# Substitutions in a nanobody designed against a Paenibacillus DUF3168 protein

Target, a DUF3168 domain-containing protein from an unclassified Paenibacillus: MKAIMPTQTALYNFLKGNATLISKVKGVFDEVPQDQAFPYVVFGEFTSTPYKTFGRGGENVEAVIWVCSRYKGFKEAIDIGGVITELLDGDVDTKLTIAGYEHVMTKYKSAQTQRDNDGTTRYAILTFDILVQKQ

Starting binder, a nanobody of 119 residues: QVKLQESGGGLVQPGGSLRLSCASSVPISELFGMGWYRQAPGKQRELVAGILVGGITDYADSVKGRFTISRDDAKNTVFLQMNSLTTEDTAVYYCNAIFFDETGVLEYWGQGTQVTVSS

Predicted structure:
């Protein structure tokens, strides 16, 4: 669990610092404000699994990222999800600054679309594995 | 299944050099990392050196500056260059590979190669 908050903070800073993404959304959030305008990005569940390599401990942080949209159809959610995926799916080439850890790589794991219960909100739900080692 | 084959061990005089090789049955670009461990008689197995995807390396303090780990993706092989050898480097050297897949972390080991440093 020690790597979860540093990793979420790094993802927040990385996504919020990207001009293309920020031009397409009304915000990037951990907790969505009341009455937040669509579309937006919000962090979902984070899961951490420890591993050891070569005398150092590390964590695999599984990060879930939600794109939330009120566009009629999935086009907007998928387009924004594509931007996020392109930004993060760099294996060893995309470097996140994660306090107290070396970022080893990011792996794109999966994506799915979903509607909410009333059918008005469309989601793109993205999952990444972020592999880190203690400094 | 990842199969690892070590080579390059042998007998060498103190101050000498050896280069160990570890060939992998799968492309090493698909592995999370590869490394070398050693076990001397009466001692526990210990890390010597490791190299991760992206080129991050780790060395045991006892070998820093003398040993160099490297990888050659085209040859599908990891190397350990061992310089300035002493009798304390005498051990069986094991190649290790780390693979991540949907089931988690998997480790693979070679059979080992003997390095003996003596006069």

The site lay mainly on the target's strands. It included Tyr51, Thr53, Val104, Met105, Leu131 and the loop residue Phe54, along with charged residues such as Arg56, Lys107 and Asp129. Numbering is sequential along each chain, not by an antibody scheme. All structures and binding changes were computed by a predictive model, not measured.

Mutant 1 carried G35S+D58N. Binder Gly35 (CDR1) had grazed target Phe54, and binder Asp58 (CDR2) had formed a salt bridge with target Arg56. With these substitutions, the binder was predicted to bind far worse than the starting design. No reliable binding arrangement emerged. Loss of the charge pair or crowding near Phe54 could have been responsible.

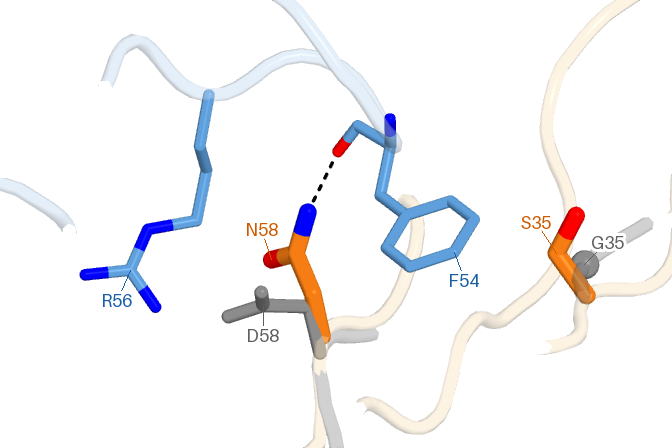
G35S and D58N beside target Phe54 and Arg56, with old side chains gray, new ones orange and target residues blue. Here and below, any dashes link polar atoms that lie close in one sampled model; a bond that most other predictions lack is treated as absent in the text.

Mutant 2 carried F32L+I98Y. Binder Phe32 (CDR1) had rested against target Tyr51, Thr53, Val104, Met105 and Leu131, and binder Ile98 (CDR3) against target Thr53 and Phe54. This mutant was probably a far stronger binder and became the running best. Leu32 and Tyr98 kept those contacts, and Tyr98 added a hydrogen bond to the Phe54 backbone. Binder Val53 shifted from target Val92 to Val104. The smaller leucine and the hydrogen-bonding aromatic may have fitted this largely nonpolar surface better, although their effects were not separated.

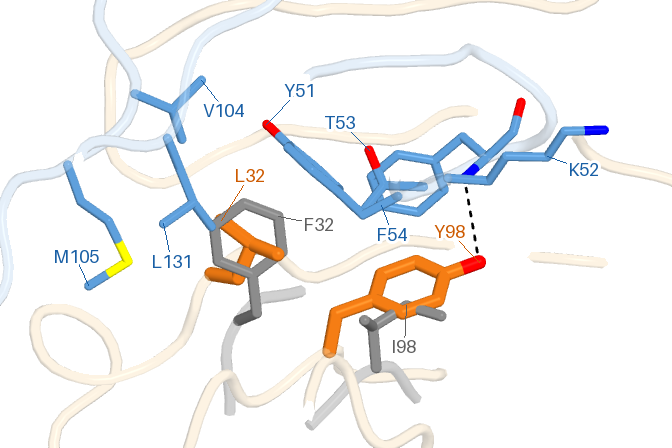
F32L and I98Y with target Tyr51, Thr53, Phe54, Val104, Met105 and Leu131.

Mutant 3 carried I56R+F99L+T103S. Binder Ile56 (CDR2) had contacted target Glu102. In CDR3, Phe99 had brushed target Lys107, and Thr103 had no persistent partner. The complex was likely about as tight as with the running best, which was retained. Binder Arg56 hydrogen-bonded to the backbone of target Lys134 but lay against target Arg56, so charge repulsion may have offset the new bond. Leu99 and Ser103 made no lasting contact.

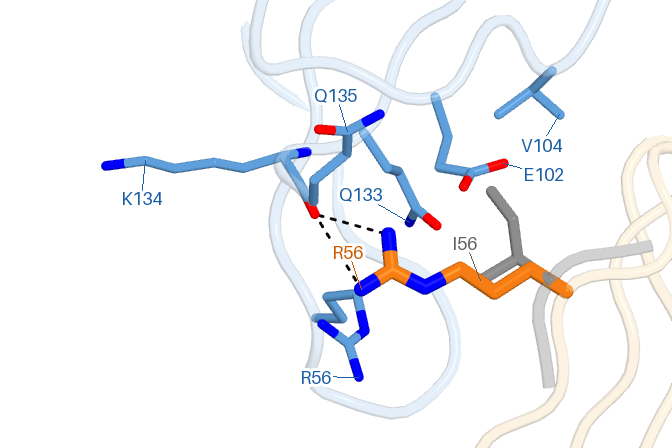
I56R with target Arg56, Glu102 and Lys134.

Mutant 4 carried I56R+F100W. Binder Ile56 had touched target Glu102. Binder Phe100 (CDR3) had lain against target Asn60, Lys107, Asp129 and Leu131, with a backbone hydrogen bond to Lys107. Under these substitutions, predicted affinity moved downward, and the running best stood. Trp100 hydrogen-bonded to Asp129 but lost Lys107, while binder Arg56 approached target Arg56 without bonding to Lys134. Uncompensated repulsion and lost packing at binder Leu52 and Asp58 may have outweighed the gain.

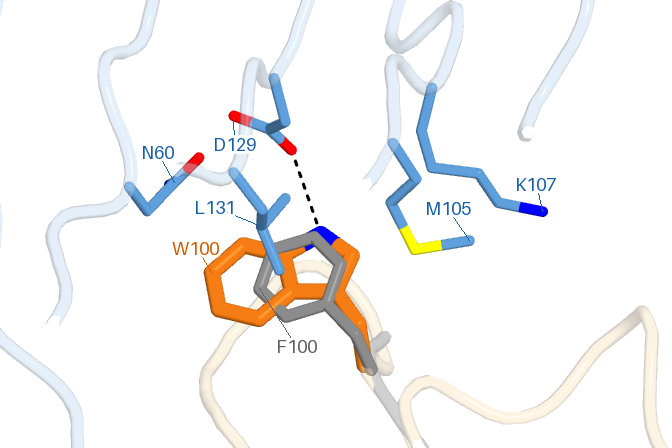
F100W with target Asn60, Lys107, Asp129 and Leu131.

Mutant 5 carried G50V+F100W. Binder Gly50 (CDR2) had just reached target Phe54, and binder Phe100 had the contacts described above. Adding the pair was expected to make binding far weaker, and it was dropped. Val50 pressed against Phe54, and Trp100 kept the old contacts and added target Met105. However, binder Leu32 lost target Tyr51 and Thr53, and binder Leu52 also lost Thr53. The valine may have filled space that Phe54 needed, displacing the neighboring interface.

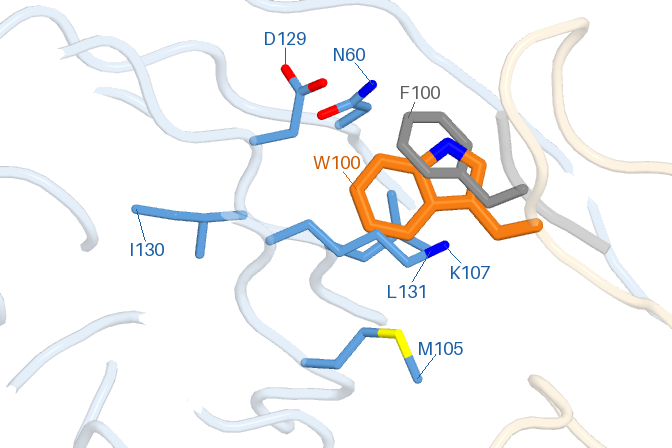
F100W with target Asn60, Met105, Lys107, Asp129 and Leu131.

Mutant 6 carried G54N+F100W+T103S. Binder Gly54 (CDR2) had skimmed target Lys95, His103 and Val104. Binder Phe100 had adjoined target Asp129 and Leu131, while binder Thr103 was unengaged. With these substitutions, the binder was predicted to bind better, and all three entered the running best. Asn54 hydrogen-bonded to the His103 backbone and contacted Val104, Trp100 bonded to Asp129, and Ser103 remained free. Asn54 plausibly helped by anchoring CDR2 to a target strand, since Trp100 had made the same contacts in mutant 4, but no substitution was isolated.

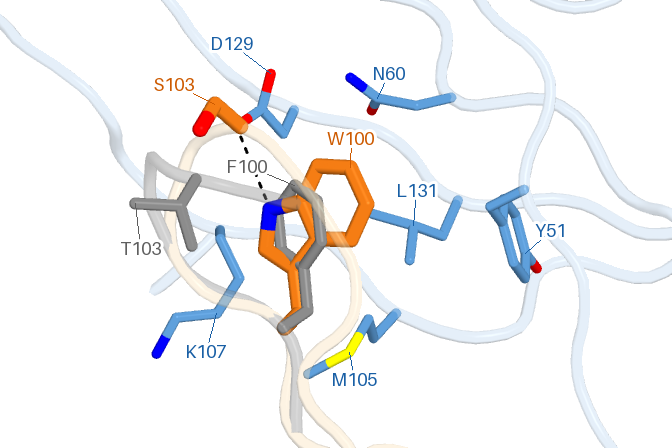
F100W and T103S with target Tyr51, Asn60, Lys107, Asp129 and Leu131.

Mutant 7 carried I56R+V105Q. Binder Ile56 had contacted target Glu102, and binder Val105 (CDR3) had leaned on target Tyr51. This mutant was probably a stronger binder than the running best and replaced it. Gln105 hydrogen-bonded to the backbone of target Lys52, and binder Arg56 to that of target Lys134, despite nearby target Arg56. Binder Tyr98 lost its hydrogen bond, and binder Leu32 lost target Tyr51. The new backbone bonds may have more than compensated, although the mixed history of I56R suggested that its value depended on context.

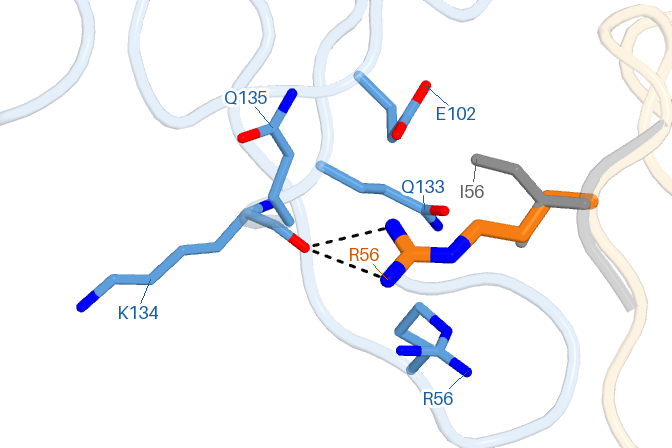
I56R with target Arg56, Glu102 and Lys134.

Mutant 8 carried S29R+E30K+D101Y. In CDR1, binder Ser29 had no regular contact and Glu30 had grazed target Met105. Binder Asp101 (CDR3) had grazed target Asp129. The complex was likely about as tight as with the running best, which was kept. Arg29 formed a salt bridge with target Asp93 and bonded to the backbone of target Asp91. Lys30 remained marginal, Tyr101 was unengaged, and binder Ser103 gained hydrogen bonds to target Lys109 and Asp129. These peripheral polar contacts may have done little more than replace interactions with water.

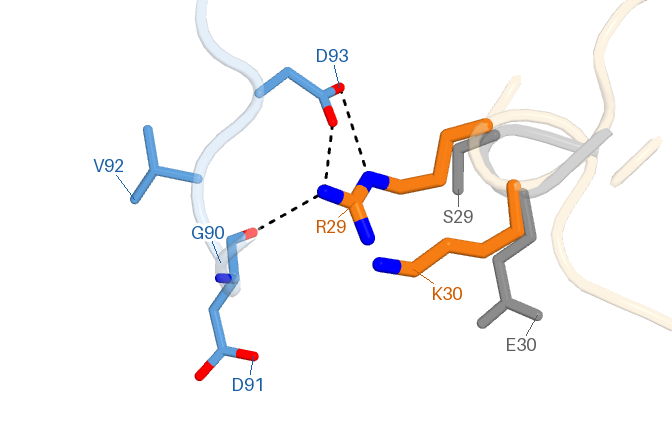
S29R and E30K with target Gly90, Asp91, Val92 and Asp93.

Mutant 9 carried S29R+E30K+E102L. Binder Ser29 had been free, Glu30 had brushed target Met105, and binder Glu102 (CDR3) had brushed target Lys109. Predicted affinity hardly moved, and the running best stood. Leu102 settled against Lys109, but Arg29 only skimmed target Asp91 and Asp93, and Lys30 only skimmed Met105. Contact with a flexible lysine probably buried too little surface to matter.

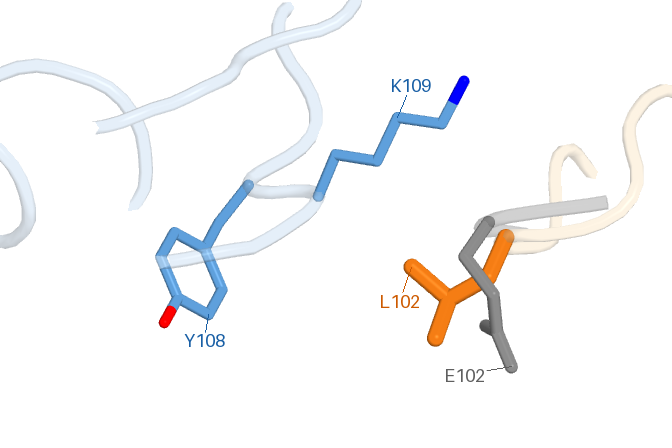
E102L with target Tyr108 and Lys109.

Mutant 10 carried E30K+E102L, replacing the binder glutamates that had lightly touched target Met105 and Lys109. The pair was expected to make essentially no difference to binding and was not kept. Leu102 again met Lys109, Lys30 had no consistent partner, and binder Trp100 gained a backbone hydrogen bond to target Lys107. Comparison with mutant 9 suggested that Arg29 had contributed little there.

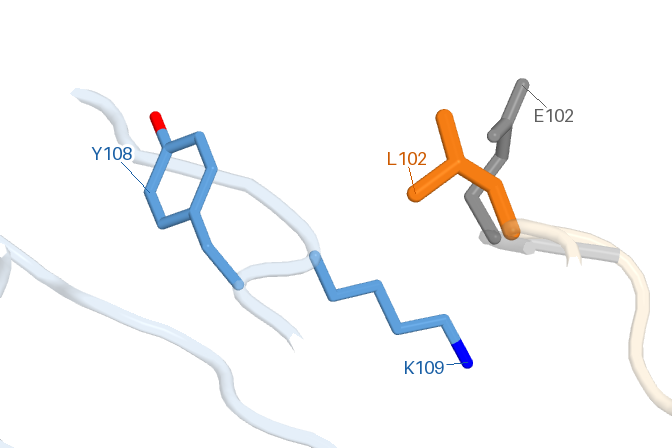
E102L beside target Tyr108 and Lys109.

Mutant 11 carried L32R+F99Y+D101I. Binder Leu32 had nestled against target Thr53, Met105 and Leu131, while binder Phe99 and Asp101 had grazed target Lys107 and Asp129, respectively. With these substitutions, the binder was predicted to bind far worse, and the running best was retained. Arg32 kept only Leu131, and Tyr99 and Ile101 were unengaged. Binder Val53 left target Val104, although binder Arg56 gained a salt bridge with target Glu102. A charge on the nonpolar patch was the likeliest cause, since other substitutions at 99 and 101 had been tolerated.

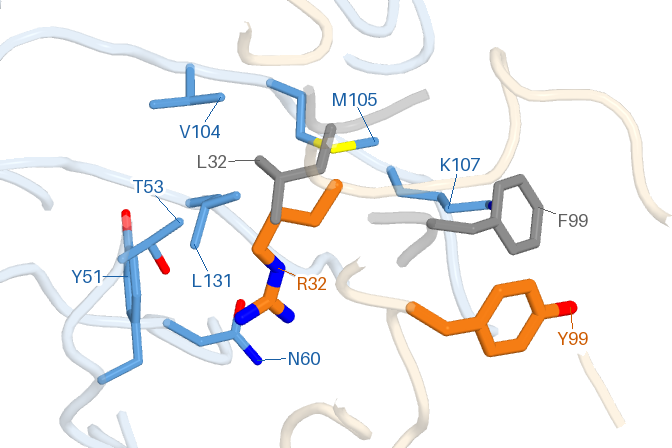
L32R and F99Y with target Thr53, Met105, Lys107 and Leu131.

Mutant 12 carried S29R+E102L. Binder Ser29 had lacked a partner, and binder Glu102 had only just reached target Lys109. This mutant probably bound about as well as the running best and did not replace it. Arg29 contacted target Val92 and formed a salt bridge with target Asp93, while Leu102 lay along Lys109. Added contacts at the rim again appeared to matter little.

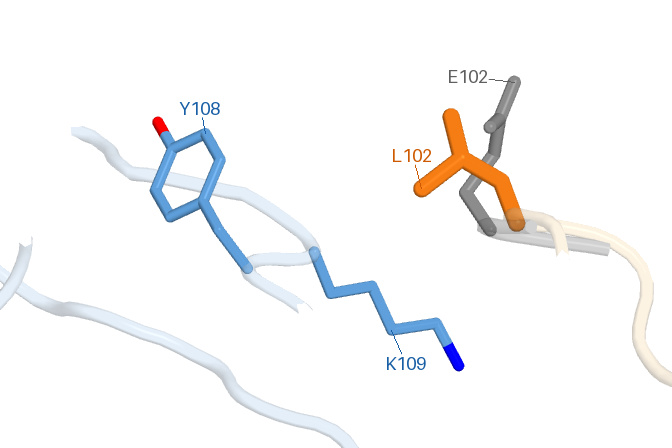
E102L next to target Tyr108 and Lys109.

Mutant 13 carried L52F+R56G+F99W. Binder Leu52 (CDR2) had rested on target Thr53, Phe54 and Val104. Binder Arg56 had contacted target Arg56 and bonded to the backbone of target Lys134, and binder Phe99 had brushed target Lys107. The complex was likely far looser than with the running best, which stood. Phe52 kept the leucine's contacts and added target Gln133, while Trp99 stayed marginal. Gly56 lost the arginine's contacts, and binder Asp58 lost its packing against target Arg56. Either a less anchored CDR2 or excess bulk at 52 could have been responsible.

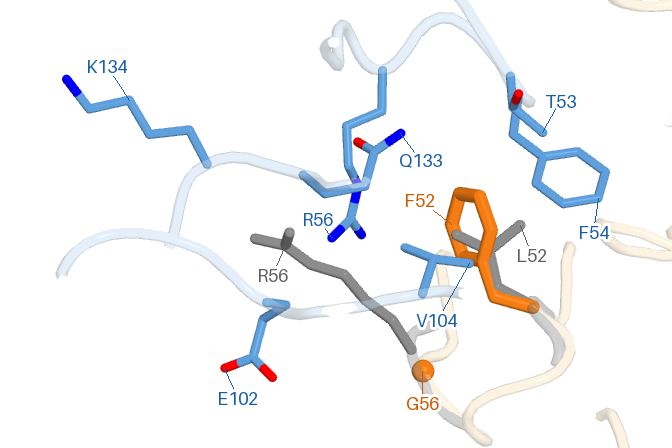
L52F and R56G with target Thr53, Phe54, Arg56, Val104, Gln133 and Lys134.

Mutant 14 carried L52S+N54Q+Y98W. Binder Leu52 and Tyr98 had both contacted target Thr53 and Phe54, Leu52 also reaching Val104, and binder Asn54 had bonded to the backbone of target His103. Predicted affinity moved sharply downward, and the substitutions were discarded. Ser52 lost hold of the target, Trp98 exchanged Thr53 for target Lys52, and binder Leu32 also lost Thr53. Gln54 bonded instead to target Lys95 and the Val104 backbone. These bonds apparently could not replace the lost central packing.

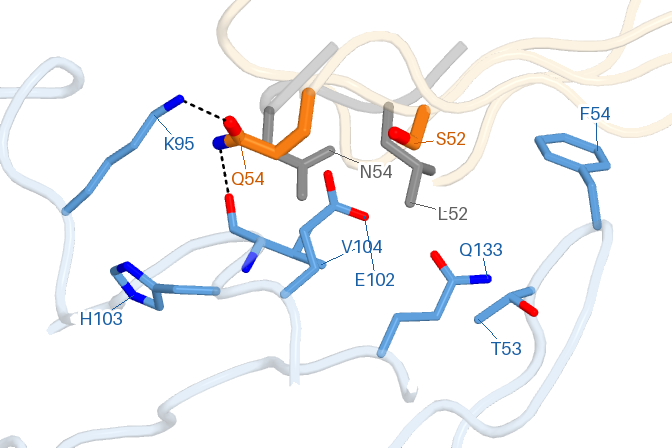
L52S and N54Q with target Thr53, Phe54, Lys95, His103 and Val104.

Mutant 15 carried G50L+L52H+D58Q. Binder Gly50 had grazed target Phe54, binder Leu52 had covered target Thr53, Phe54 and Val104, and binder Asp58 had paired with target Arg56. Adding these substitutions was expected to make binding far weaker, and none was kept. The model could not place the binder with confidence. Crowding at 50, polarity at 52 and loss of the charge at 58 were all plausible causes.

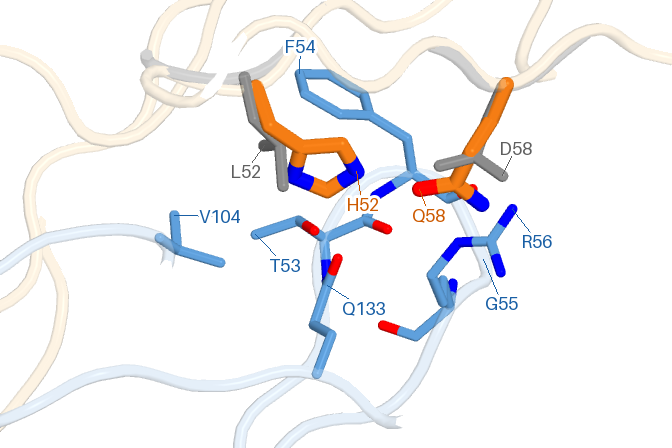
L52H and D58Q, superimposed on the earlier design's pose, with target Thr53, Phe54, Arg56 and Val104.

Mutant 16 carried S29R+F99L. Binder Ser29 had been unengaged, and binder Phe99 had lightly touched target Lys107. With this pair, the binder was predicted to bind about equally well, and the running best was unchanged. Arg29 again formed a salt bridge with target Asp93, and Leu99 had no lasting contact. Both positions seemed too peripheral to affect the result.

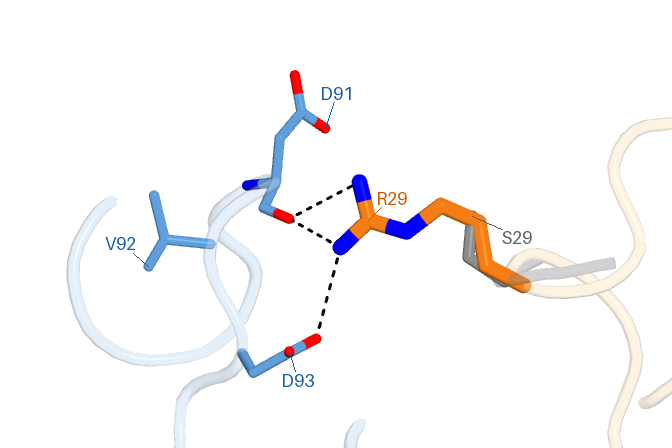
S29R with target Asp91, Val92 and Asp93.

Mutant 17 carried G35F+T57D. Binder Gly35 had skimmed target Phe54, and binder Thr57 (CDR2) had skimmed target Arg56. This mutant was probably a far weaker binder than the running best and was dropped. No dependable complex was obtained. A phenyl ring at 35 may have obstructed Phe54, consistent with mutant 1, although a contribution from Asp57 could not be excluded.

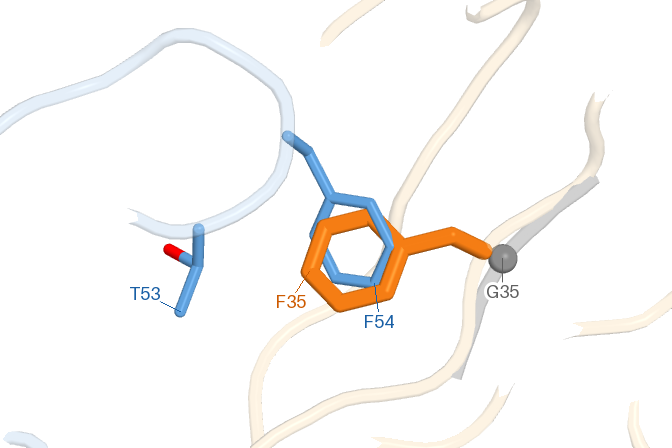
G35F, superimposed on the earlier design's pose, with target Thr53 and Phe54.

The best design overall was mutant 7, which had accumulated F32L+G54N+I56R+I98Y+F100W+T103S+V105Q. It was predicted to bind far better than the starting design, with a confidently modelled interface.

Final binder: QVKLQESGGGLVQPGGSLRLSCASSVPISELLGMGWYRQAPGKQRELVAGILVNGRTDYADSVKGRFTISRDDAKNTVFLQMNSLTTEDTAVYYCNAYFWDESGQLEYWGQGTQVTVSS

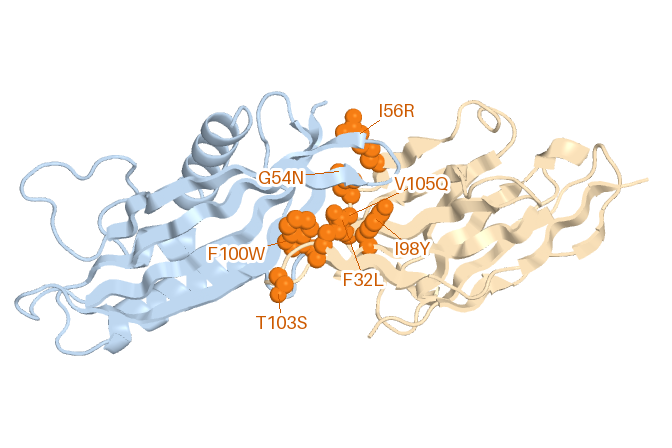
The whole final complex, with the target pale blue, the binder pale orange and side chains that differ from the start as orange spheres.

The predictions favored a binder that enclosed target Phe54 with framework Tyr37 and Leu47, together with Leu52 and Tyr98, while glycines at 35 and 50 apparently left room for the ring. Medium-sized nonpolar side chains at binder positions 32, 52 and 53 covered target Thr53, Val104, Met105 and Leu131. A large aromatic at 100 lay across target Tyr51, Asn60, Lys107 and Leu131, with tryptophan also bonding to Asp129.

Around this core, the predictions favored an acidic binder residue at 58 facing target Arg56, and hydrogen bonds from binder Asn54, Arg56 and Gln105 to the target backbone at His103, Lys134 and Lys52, respectively. They disfavored mutants that enlarged Gly35 or Gly50, put a charge at 32, replaced Leu52, neutralized Asp58 or reduced position 56 to glycine. Extra contacts at rim positions 29 and 102 brought no predicted gain. Because substitutions were always made in combination, these preferences for individual positions remained inferences.